The target is a PASTA domain-containing protein from the Bacillus cereus group.

Target sequence: QVPKATEQTLKSDRVFLVGDKPTMPNIQGWALRDVMNLAKTLQLNLKPSGTGYVTEQSVAEGTLLQPGTELGVTLVPPLEPQQEAEKP

Starting antibody Fv, with its heavy chain (HC) and light chain (LC) each numbered sequentially: VH: EVQLVESGGGLVQPGGSLRLSCAASGFTINDYRIHWVRQAPGQGLEWVAYINPSISFKSYADSVKGRFTISADTSKNTAYLQMNSLRAEDTAVYYCARDLGPTRVPYSYAAFEYWGQGTLVTVSS VL: DIQMTQSPSSLSASVGDRVTITCRASQSIDNYLAWYQQKPGKAPKLLIYSASKLQSGVPSRFSGSRSGTDFTLTISSLQPEDFATYYCQQDNLAFNTFTFGQGTKVEIK

Predicted starting complex, target first:
């Protein structure tokens, strides 16, 4: 089970700026490692709870971010492995 | 004993506003997800919104996004549903409900074990 | 949003009958499906969670099962108190929304 949309989002560097300050993306479905990378880049204080993939975030999408902002996330286990569709 | 008591329902004109309350006892609402579910007369159940008060996370059904706001006041052990821009199709009995287990315990299930008695909201000219 | 398609919308049955109600999810929800019973004028009551686990205090004649995205509630021998409306609900926290099926009314024949 892979959060493919989340991985593509991270590779595209999808953080919006308002002026020179970043805003919080919607991180639902992100793996913890991707949230950790975001937090390192934006100097956020990450507070994860649970395991797996993000379902809840304490900082709403669109909120201006500053270094030191606390970001709480709830993680839940991945969905059952879908057999990755072999190309039809 | 776990109890949820809704209040604040009533008759309101289209475009109006109303705030529902869900007073909880027997547990601390900060430890649980609290949901609102509504049921129009003669119709089925429709999930409306939930809040995880411990991290202030909120989620809404598409039918109410932008018009309804869920909130919680932990000092009063009460959740609220602020309903704005009400429409006739919002007419329903509104229930609050608590899911199975506290947010701090690892689990994947969010079935609604405890429900209030419901409060009726009527949106009519 | 996850859509839950429940069938039938109503059925008539006699005491002692075996009753089967089905619910189909529009995509995988794992086994995170709950079943509720609701009688007129009352709040719903949780029967089954996690597709097949019986809630405390619910009679063993109720059971749930899953095959892929298809879920079934079975009442093995219908009792007079079982005439009610039944709802399925997807409750997978990963989606952070919690959609109900349309309901199935079980009436006395």
């Amino acid at each position: 089970q892979v959060p493919k949309a989340t991985e593509q989002t991270l590779k595209s560097d999808r953080v919006f700026l308002v002026g020179d300050k970043p805003t919080m993306p919607n991180i639902q479905g992100w793996a913890l490692r991707d949230v950790m990378n975001l937090a390192k880049t934006l100097q956020l204080n990450l507070k994860p709870s649970g395991t797996g993939y993000v379902t809840e975030q304490s900082v709403a999408e669109g909120t201006l971010l500053q270094p030191g902002t606390e970001l709480g996330v709830t993680l839940v286990p991945p969905l059952e492995p879908q057999q990755e569709a072999e190309k039809p | 004993e776990v109890q949820l008591v809704e209040s604040g329902g009533g008759l309101v004109q289209p475009g109006g506003s109303l705030r529902l309350s869900c007073a909880a006892s027997g547990f601390t609402i900060n430890d649980y997800r609290i949901h609102w579910v509504r049921q129009a007369p003669g119709q089925g159940l429709e999930w409306v919104a939930y809040i995880n008060p411990s991290i202030s996370f909120k989620s809404y059904a598409d039918s109410v996004k932008g018009r309804f706001t869920i909130s919680a006041d932990t000092s009063k052990n009460t959740a609220y549903l602020q309903m704005n821009s009400l429409r006739a199709e919002d007419t329903a009995v509104y229930y609050c409900a608590r899911d199975l287990g506290p947010t701090r315990v690892p689990y994947s299930y969010a079935a609604f074990e405890y429900w209030g008695q419901g409060t009726l909201v009527t949106v009519s000219s | 949003d996850i859509q839950m398609t429940q069938s039938p919308s109503s059925l008539s049955a006699s005491v002692g009958d075996r009753v089967t109600i089905t619910c189909r999810a529009s995509q995988s929800i794992d086994n995170y499906l709950a079943w509720y019973q609701q009688k007129p004028g009352k709040a719903p009551k949780l029967l089954i969670y996690s597709a097949s686990k019986l809630q405390s205090g619910v009679p063993s004649r109720f059971s749930g099962s899953r095959s892929g995205t298809d879920f079934t509630l079975t009442i093995s021998s219908l009792q007079p108190e079982d005439f009610a409306t039944y709802y399925c609900q997807q409750d997978n926290l990963a989606f952070n929304t919690f959609t109900f099926g349309q309901g199935t009314k079980v009436e006395i024949k």

Every structure and binding outcome described here is a computational prediction, not a measurement.

## LC N92I

What happens when LC Asn92, a CDR-L3 residue that only grazes target Leu79, becomes isoleucine? Predicted affinity increases, and this mutant becomes the reference, the design on which the next is built and against which it is judged. The binding pose shifts, and Ile92 rests against Leu79. A nonpolar side chain probably covers that leucine better than a polar amide can.

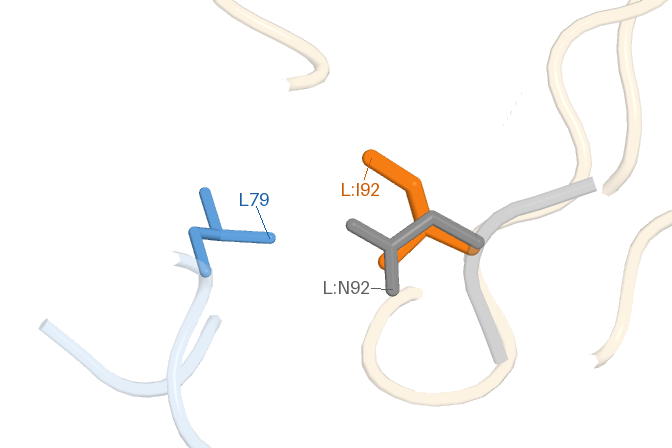
LC N92I near target Leu79, with the old binder laid onto the new pose, the old side chain gray, the new one orange and the target blue. Here and below, any dashes link polar atoms that lie close in one sampled model; the text goes by what most predictions agree on, which may be fewer bonds.

## LC Y32W + F95M

LC Tyr32 has no steady target contact, while LC Phe95 lies against target Leu79. How do tryptophan and methionine fare in their places? The pair is predicted to be tolerated, without a gain, so the reference stays. In a shifted pose, Trp32 brushes Leu79, Met95 brushes target Gln28, and the LC Ala94 backbone gains a hydrogen bond to target Thr55. These additions may offset the lost phenylalanine contact.

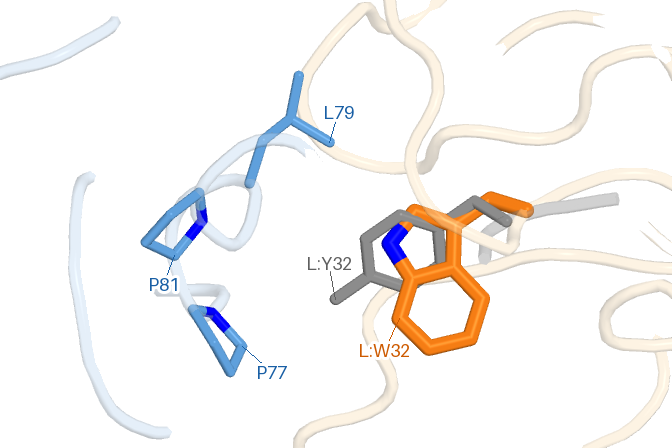
LC Y32W beside target Pro77, Leu79 and Pro81.

## LC D30N

Does the charge matter on LC Asp30, which sits against target Leu79 in the reference? With neutral asparagine there, predicted affinity is essentially unchanged, and the replacement is not kept. The pose moves, leaving Asn30 in light contact with target Glu80 and Gln82. The charge at this CDR-L1 position seems to matter little.

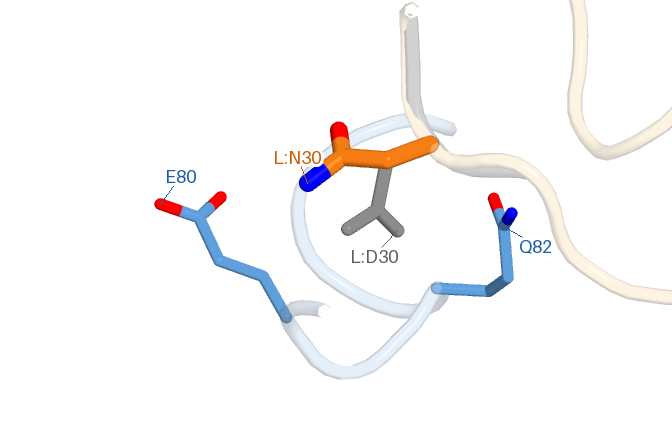
LC D30N near target Glu80 and Gln82, with the old binder laid onto the new pose.

## HC F57Y + LC A94Q

HC Phe57 leans on target Glu56 and Gln57, and the LC Ala94 backbone hydrogen-bonds to target Gln28. What do the more polar tyrosine and glutamine do? Their combined effect is computed to be neutral, and the reference holds. Tyr57 keeps the ring's contacts, while Gln94 settles against target Thr55 and Val76. However, the pose shifts, the bond to Gln28 goes, and LC Leu93 loses its backbone hydrogen bond to Thr55, so gains and losses plausibly cancel.

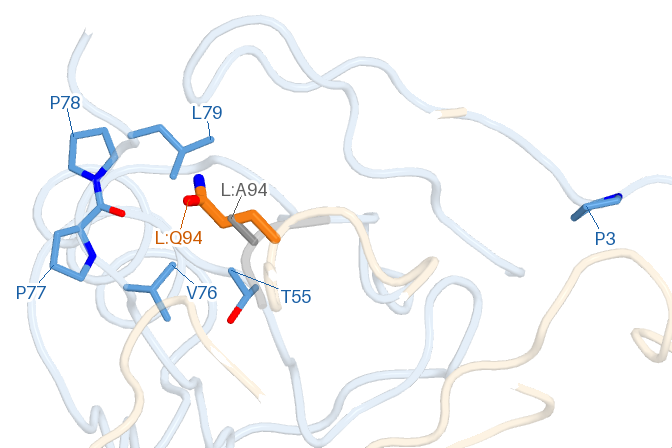
LC A94Q among target residues including Thr55, Val76 and Leu79.

## HC N52D + HC P106G + LC F95Y

HC Asn52 hydrogen-bonds to target Glu56, HC Pro106 has no steady partner, and LC Phe95 contacts target Leu79. What if they become aspartate, glycine and tyrosine? The mutant is predicted to be severely damaging and is dropped. No reliable pose emerges, so there are no new contacts to read. An acid beside Glu56 is a chemical suspect, but this mutant cannot separate the three replacements.

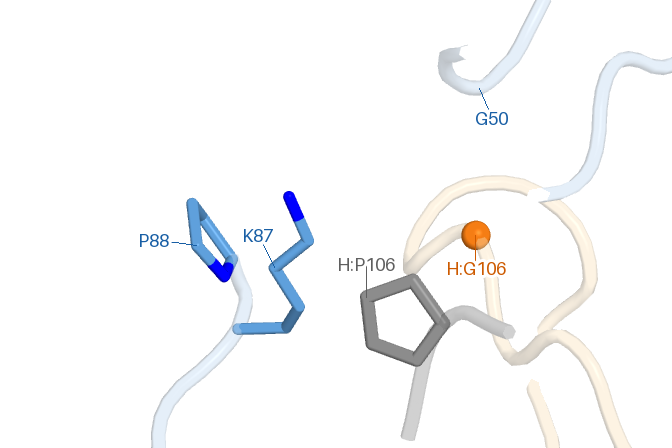
HC P106G laid onto the earlier pose, near target Gly50, Lys87 and Pro88.

## HC N52E

What if the only change is glutamate for HC Asn52, the CDR-H2 residue nestled against target Glu56 and hydrogen-bonded to it? This is computed to be highly unfavorable, and asparagine stays. The antibody can no longer be placed with confidence. The likely reason is that a compact, neutral hydrogen-bond donor gives way to a longer side chain whose negative charge repels Glu56.

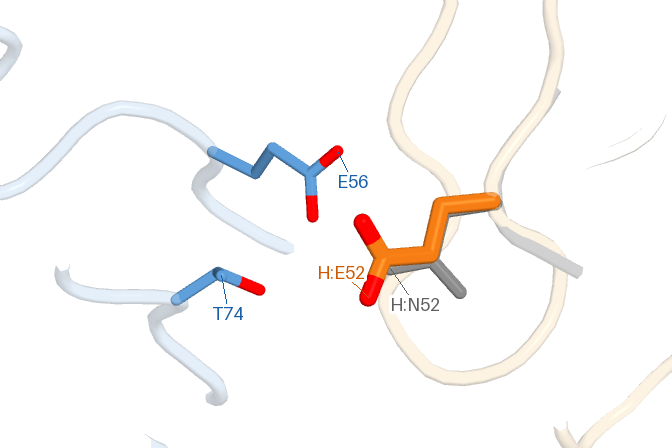
HC N52E laid onto the earlier pose, near target Glu56 and Thr74.

## HC I55L

HC Ile55 touches target Glu56 and Ser58. Does its isomer leucine behave any differently? The replacement is predicted to stabilize the complex and joins the reference. As the pose adjusts, Leu55 keeps both contacts and also reaches target Gly72. Size and hydrophobicity hardly change, so shape is the probable explanation: branching farther from the backbone seems to suit these target strands.

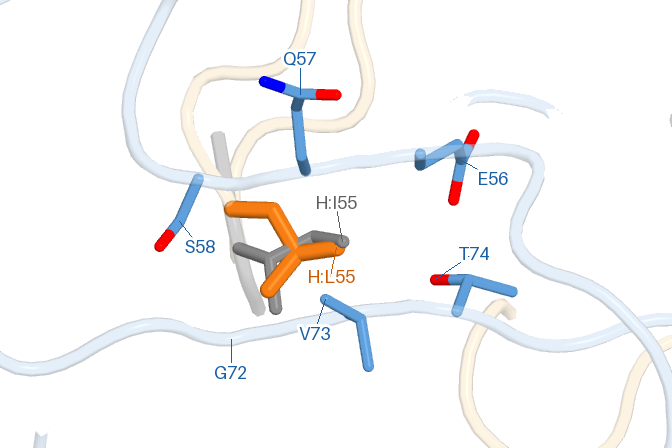
HC I55L with target residues including Glu56, Ser58 and Gly72.

## HC Y50S + L55F + T103V

HC Tyr50 hydrogen-bonds to target Glu56, HC Leu55 covers target Glu56, Ser58 and Gly72, and HC Thr103 skims target Thr74. How do serine, phenylalanine and valine compare? Predicted affinity decreases sharply, and none is carried forward. The pose is too uncertain to interpret. Serine may be too short to reach Glu56, and phenylalanine may crowd the leucine's site, but neither effect is isolated.

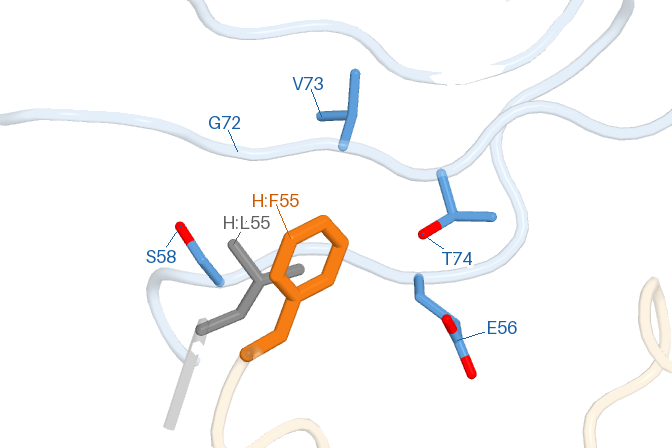
HC L55F with target residues including Glu56, Ser58 and Gly72.

## HC Y50R + HC N52R + LC Y32V

HC Tyr50 and Asn52 both hydrogen-bond to target Glu56, and LC Tyr32 now rests on target Leu79. What comes of arginines at the first two positions and valine at the third? The combination is predicted to destabilize the complex greatly, so the reference is unchanged. No dependable binding mode remains. Arginine complements glutamate in charge, but HC Arg33 already pairs with Glu56 in the starting design, and more arginines might crowd and repel one another. The smaller valine could also contribute.

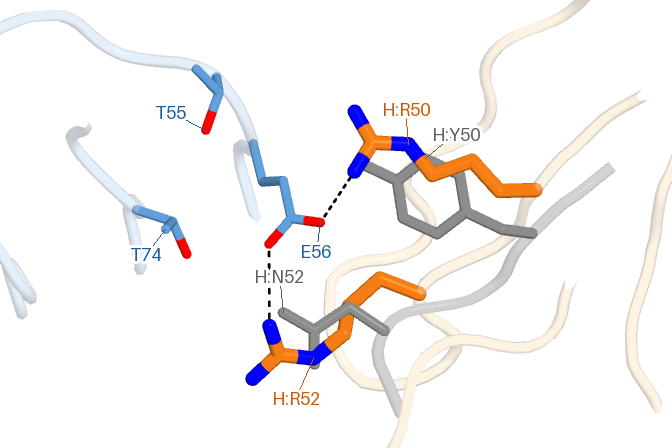
HC Y50R + N52R around target Thr55, Glu56 and Thr74.

## HC P106A + LC Y32M

In the current reference, HC Pro106 meets target Thr74 and LC Tyr32 meets target Leu79. What changes with alanine and methionine? Predicted affinity stays about level, and the mutant is set aside. Ala106 makes only glancing contact with target Gly50 and Thr51, while Met32 takes over against Leu79. Covering that leucine apparently does not require a ring at LC position 32.

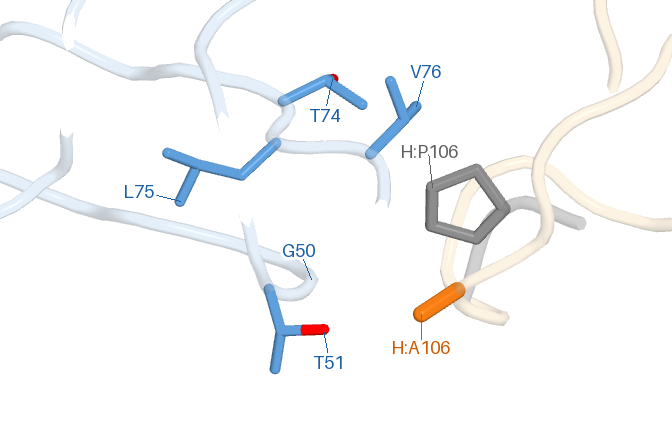
HC P106A near target residues including Gly50, Thr51 and Thr74.

## HC Y50F + S108L

HC Tyr50 lies against target Glu56 and hydrogen-bonds to it, while HC Ser108 just reaches target Val76 and Pro77. What is the effect of nonpolar phenylalanine and leucine? The pair is computed to be strongly unfavorable and is discarded. Phe50 keeps only faint contact with Glu56, and Leu108 finds no steady partner. The missing hydrogen bond is a plausible cause, though the leucine may share the blame.

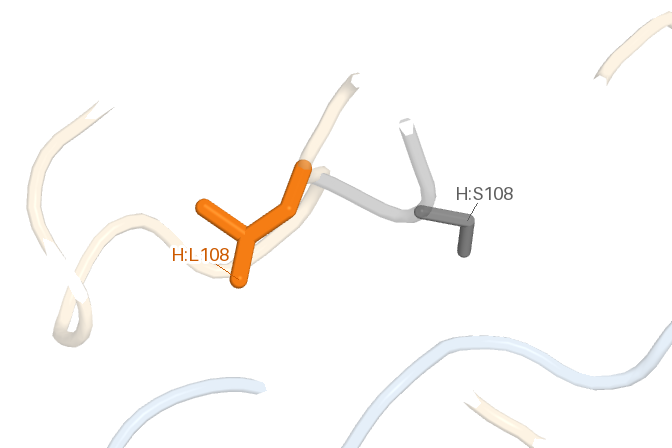
HC S108L, with the old binder laid onto the new pose and no target residue close enough to draw.

## LC A94Y

LC Ala94 now hydrogen-bonds through its backbone to target Gln28 and Thr55. What does a much larger tyrosine do here? It is predicted to be tolerated but no better, so alanine remains. Tyr94 preserves the backbone bonds and spreads across target Tyr53, Val76 and Leu79. The contacts do not explain why this extra coverage brings no gain.

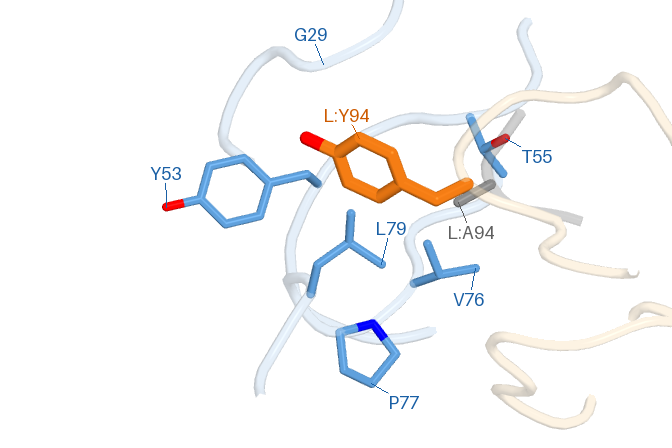
LC A94Y among target residues including Tyr53, Thr55, Val76 and Leu79.

## HC Y50F

What if HC Tyr50, hydrogen-bonded to target Glu56, becomes phenylalanine with nothing else changed? Predicted affinity decreases, and the reference keeps its tyrosine. Without the hydroxyl, the ring loses the bond and hardly meets Glu56, suggesting that the hydroxyl secures this contact. The loss is milder than with HC Y50F + S108L, so the leucine probably adds a cost in that pair.

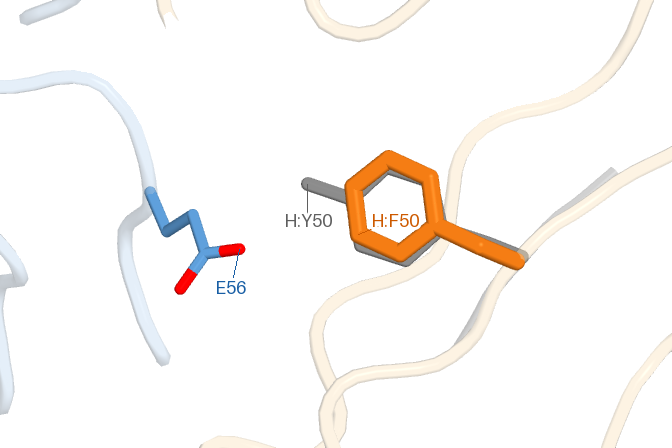
HC Y50F beside target Glu56.

## HC N52D

How does aspartate alone compare with HC Asn52, which has nearly the same shape and hydrogen-bonds to target Glu56? The replacement is predicted to be very damaging and is rejected. As with glutamate, no trustworthy pose is found. Because length is now unchanged, the likely problem is trading a hydrogen-bond donor for a negative charge beside Glu56. This alone could account for the earlier result with HC N52D + HC P106G + LC F95Y.

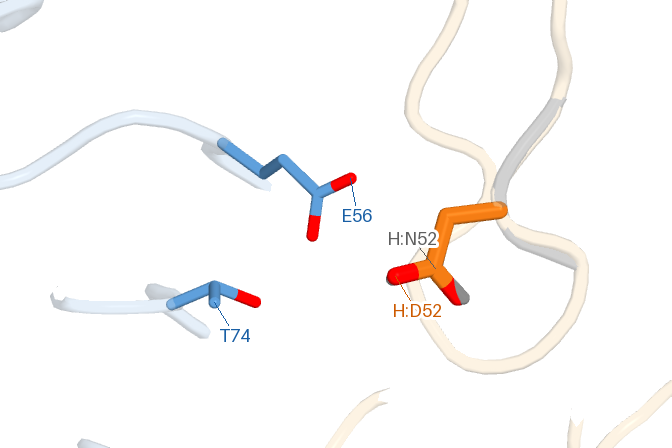
HC N52D laid onto the earlier pose, near target Glu56 and Thr74.

## HC R104Y + LC S28Q

The HC Arg104 backbone hydrogen-bonds to target Ser49, and LC Ser28 grazes target Leu79. Do tyrosine and glutamine alter the picture? Computed binding is much the same, and the reference stands. Tyr104 only brushes Ser49, and Gln28 lightly touches target Leu79, Glu80 and Gln82. Both side chains appear peripheral to the interface.

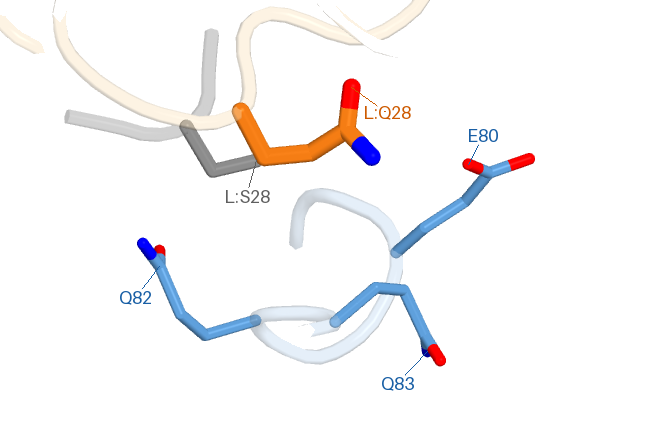
LC S28Q near target Glu80, Gln82 and Gln83.

## HC P106N + LC N96R

HC Pro106 sits against target Thr74, while LC Asn96 hydrogen-bonds to target Gln28 and to the side chain and backbone of target Thr55. What follows when they become asparagine and arginine? The mutant is predicted to be advantageous and becomes the reference.

Asn106 hydrogen-bonds to the side chain and backbone of target Ser49 and contacts target Gly50 and Thr74. Arg96 keeps the bonds to Gln28 and the Thr55 backbone and lays its longer side chain against both residues. These gains seem to outweigh the lost bond from position 96 to the Thr55 side chain and the lost LC Leu93 backbone bond to Thr55, though neither replacement can be credited alone.

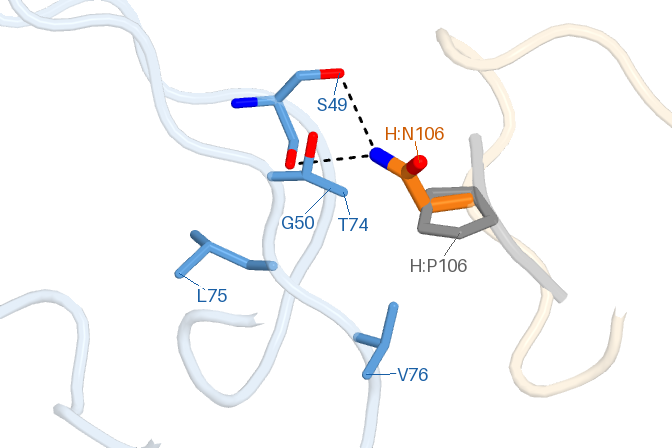
HC P106N with target residues including Ser49, Gly50 and Thr74.

## HC R104S + N106P + S108G

In CDR-H3, HC Arg104 now skims target Ser49, HC Asn106 hydrogen-bonds to it, and HC Ser108 grazes target Pro77. What do serine, a restored proline and glycine do together? The set is computed to be favorable and is carried forward.

Pro106 gives up the hydrogen bonds but fits against target Ser49, Gly50 and Thr74. Ser104 stays in slight contact with Ser49, as Gly108 does with target Val76 and Pro77. Elsewhere, the LC Leu93 and Ala94 backbones gain hydrogen bonds to target Thr55, while Ala94 loses its bond to target Gln28. A trimmer loop may let both chains seat better, but the individual contributions are unresolved.

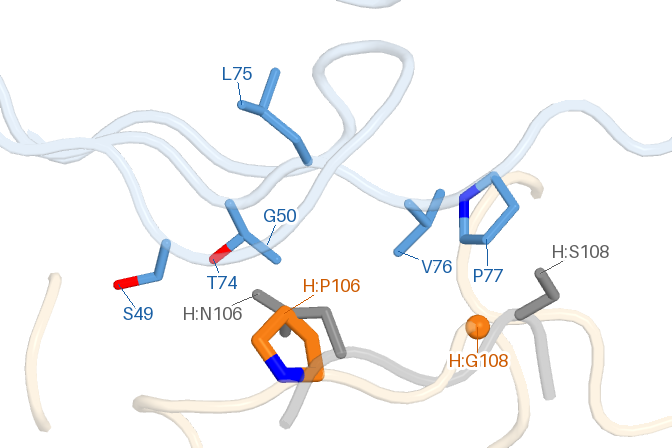
HC N106P + S108G with target residues including Ser49, Gly50, Thr74, Val76 and Pro77.

## The final design and what the target favors

That last mutant is the best overall, with predicted binding far better than at the start. It carries HC I55L + R104S + S108G and LC N92I + N96R.

Final sequence: VH: EVQLVESGGGLVQPGGSLRLSCAASGFTINDYRIHWVRQAPGQGLEWVAYINPSLSFKSYADSVKGRFTISADTSKNTAYLQMNSLRAEDTAVYYCARDLGPTSVPYGYAAFEYWGQGTLVTVSS VL: DIQMTQSPSSLSASVGDRVTITCRASQSIDNYLAWYQQKPGKAPKLLIYSASKLQSGVPSRFSGSRSGTDFTLTISSLQPEDFATYYCQQDILAFRTFTFGQGTKVEIK

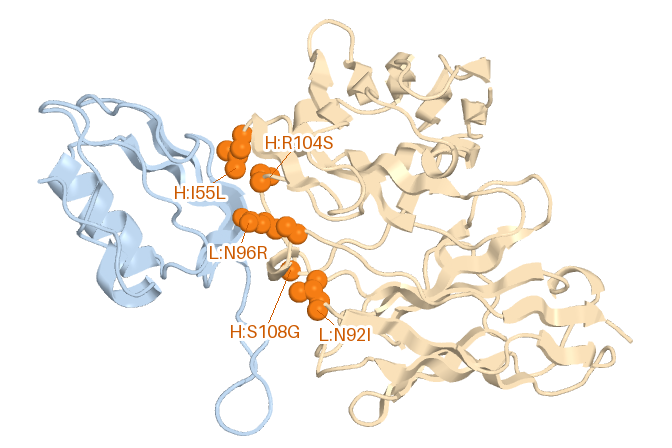
The whole final complex, with the target pale blue, the binder pale orange and the side chains that differ from the start as orange spheres.

The final interface is modelled with confidence. Above all, the predictions favor a precise polar setting for target Glu56: a salt bridge from HC Arg33 and hydrogen bonds from HC Tyr50 and Asn52. HC Phe57 and Leu55 flank it, with leucine preferred to isoleucine against target Ser58, Gly72 and Val73.

Around target Leu79, they favor nonpolar surface, supplied by LC Tyr32, Ile92 and Phe95. Target Thr55 takes hydrogen bonds from the LC Leu93 and Ala94 backbones, which may explain why position 94 accepts varied side chains. LC Arg96 offers a long hydrogen-bond donor to target Gln28 and Thr55, and HC Pro106, with small residues at 104 and 108, fits by target Ser49, Gly50 and Thr74. Support for these last two features comes only from combined replacements.

The predictions argue against an acid at HC position 52, against removing the HC Tyr50 hydroxyl and, less directly, against bulk at HC position 108. Added contact does not always raise predicted affinity, so the favored approach is to preserve the partners of target Glu56 and refine the fit at the neighboring strands and at target Leu79.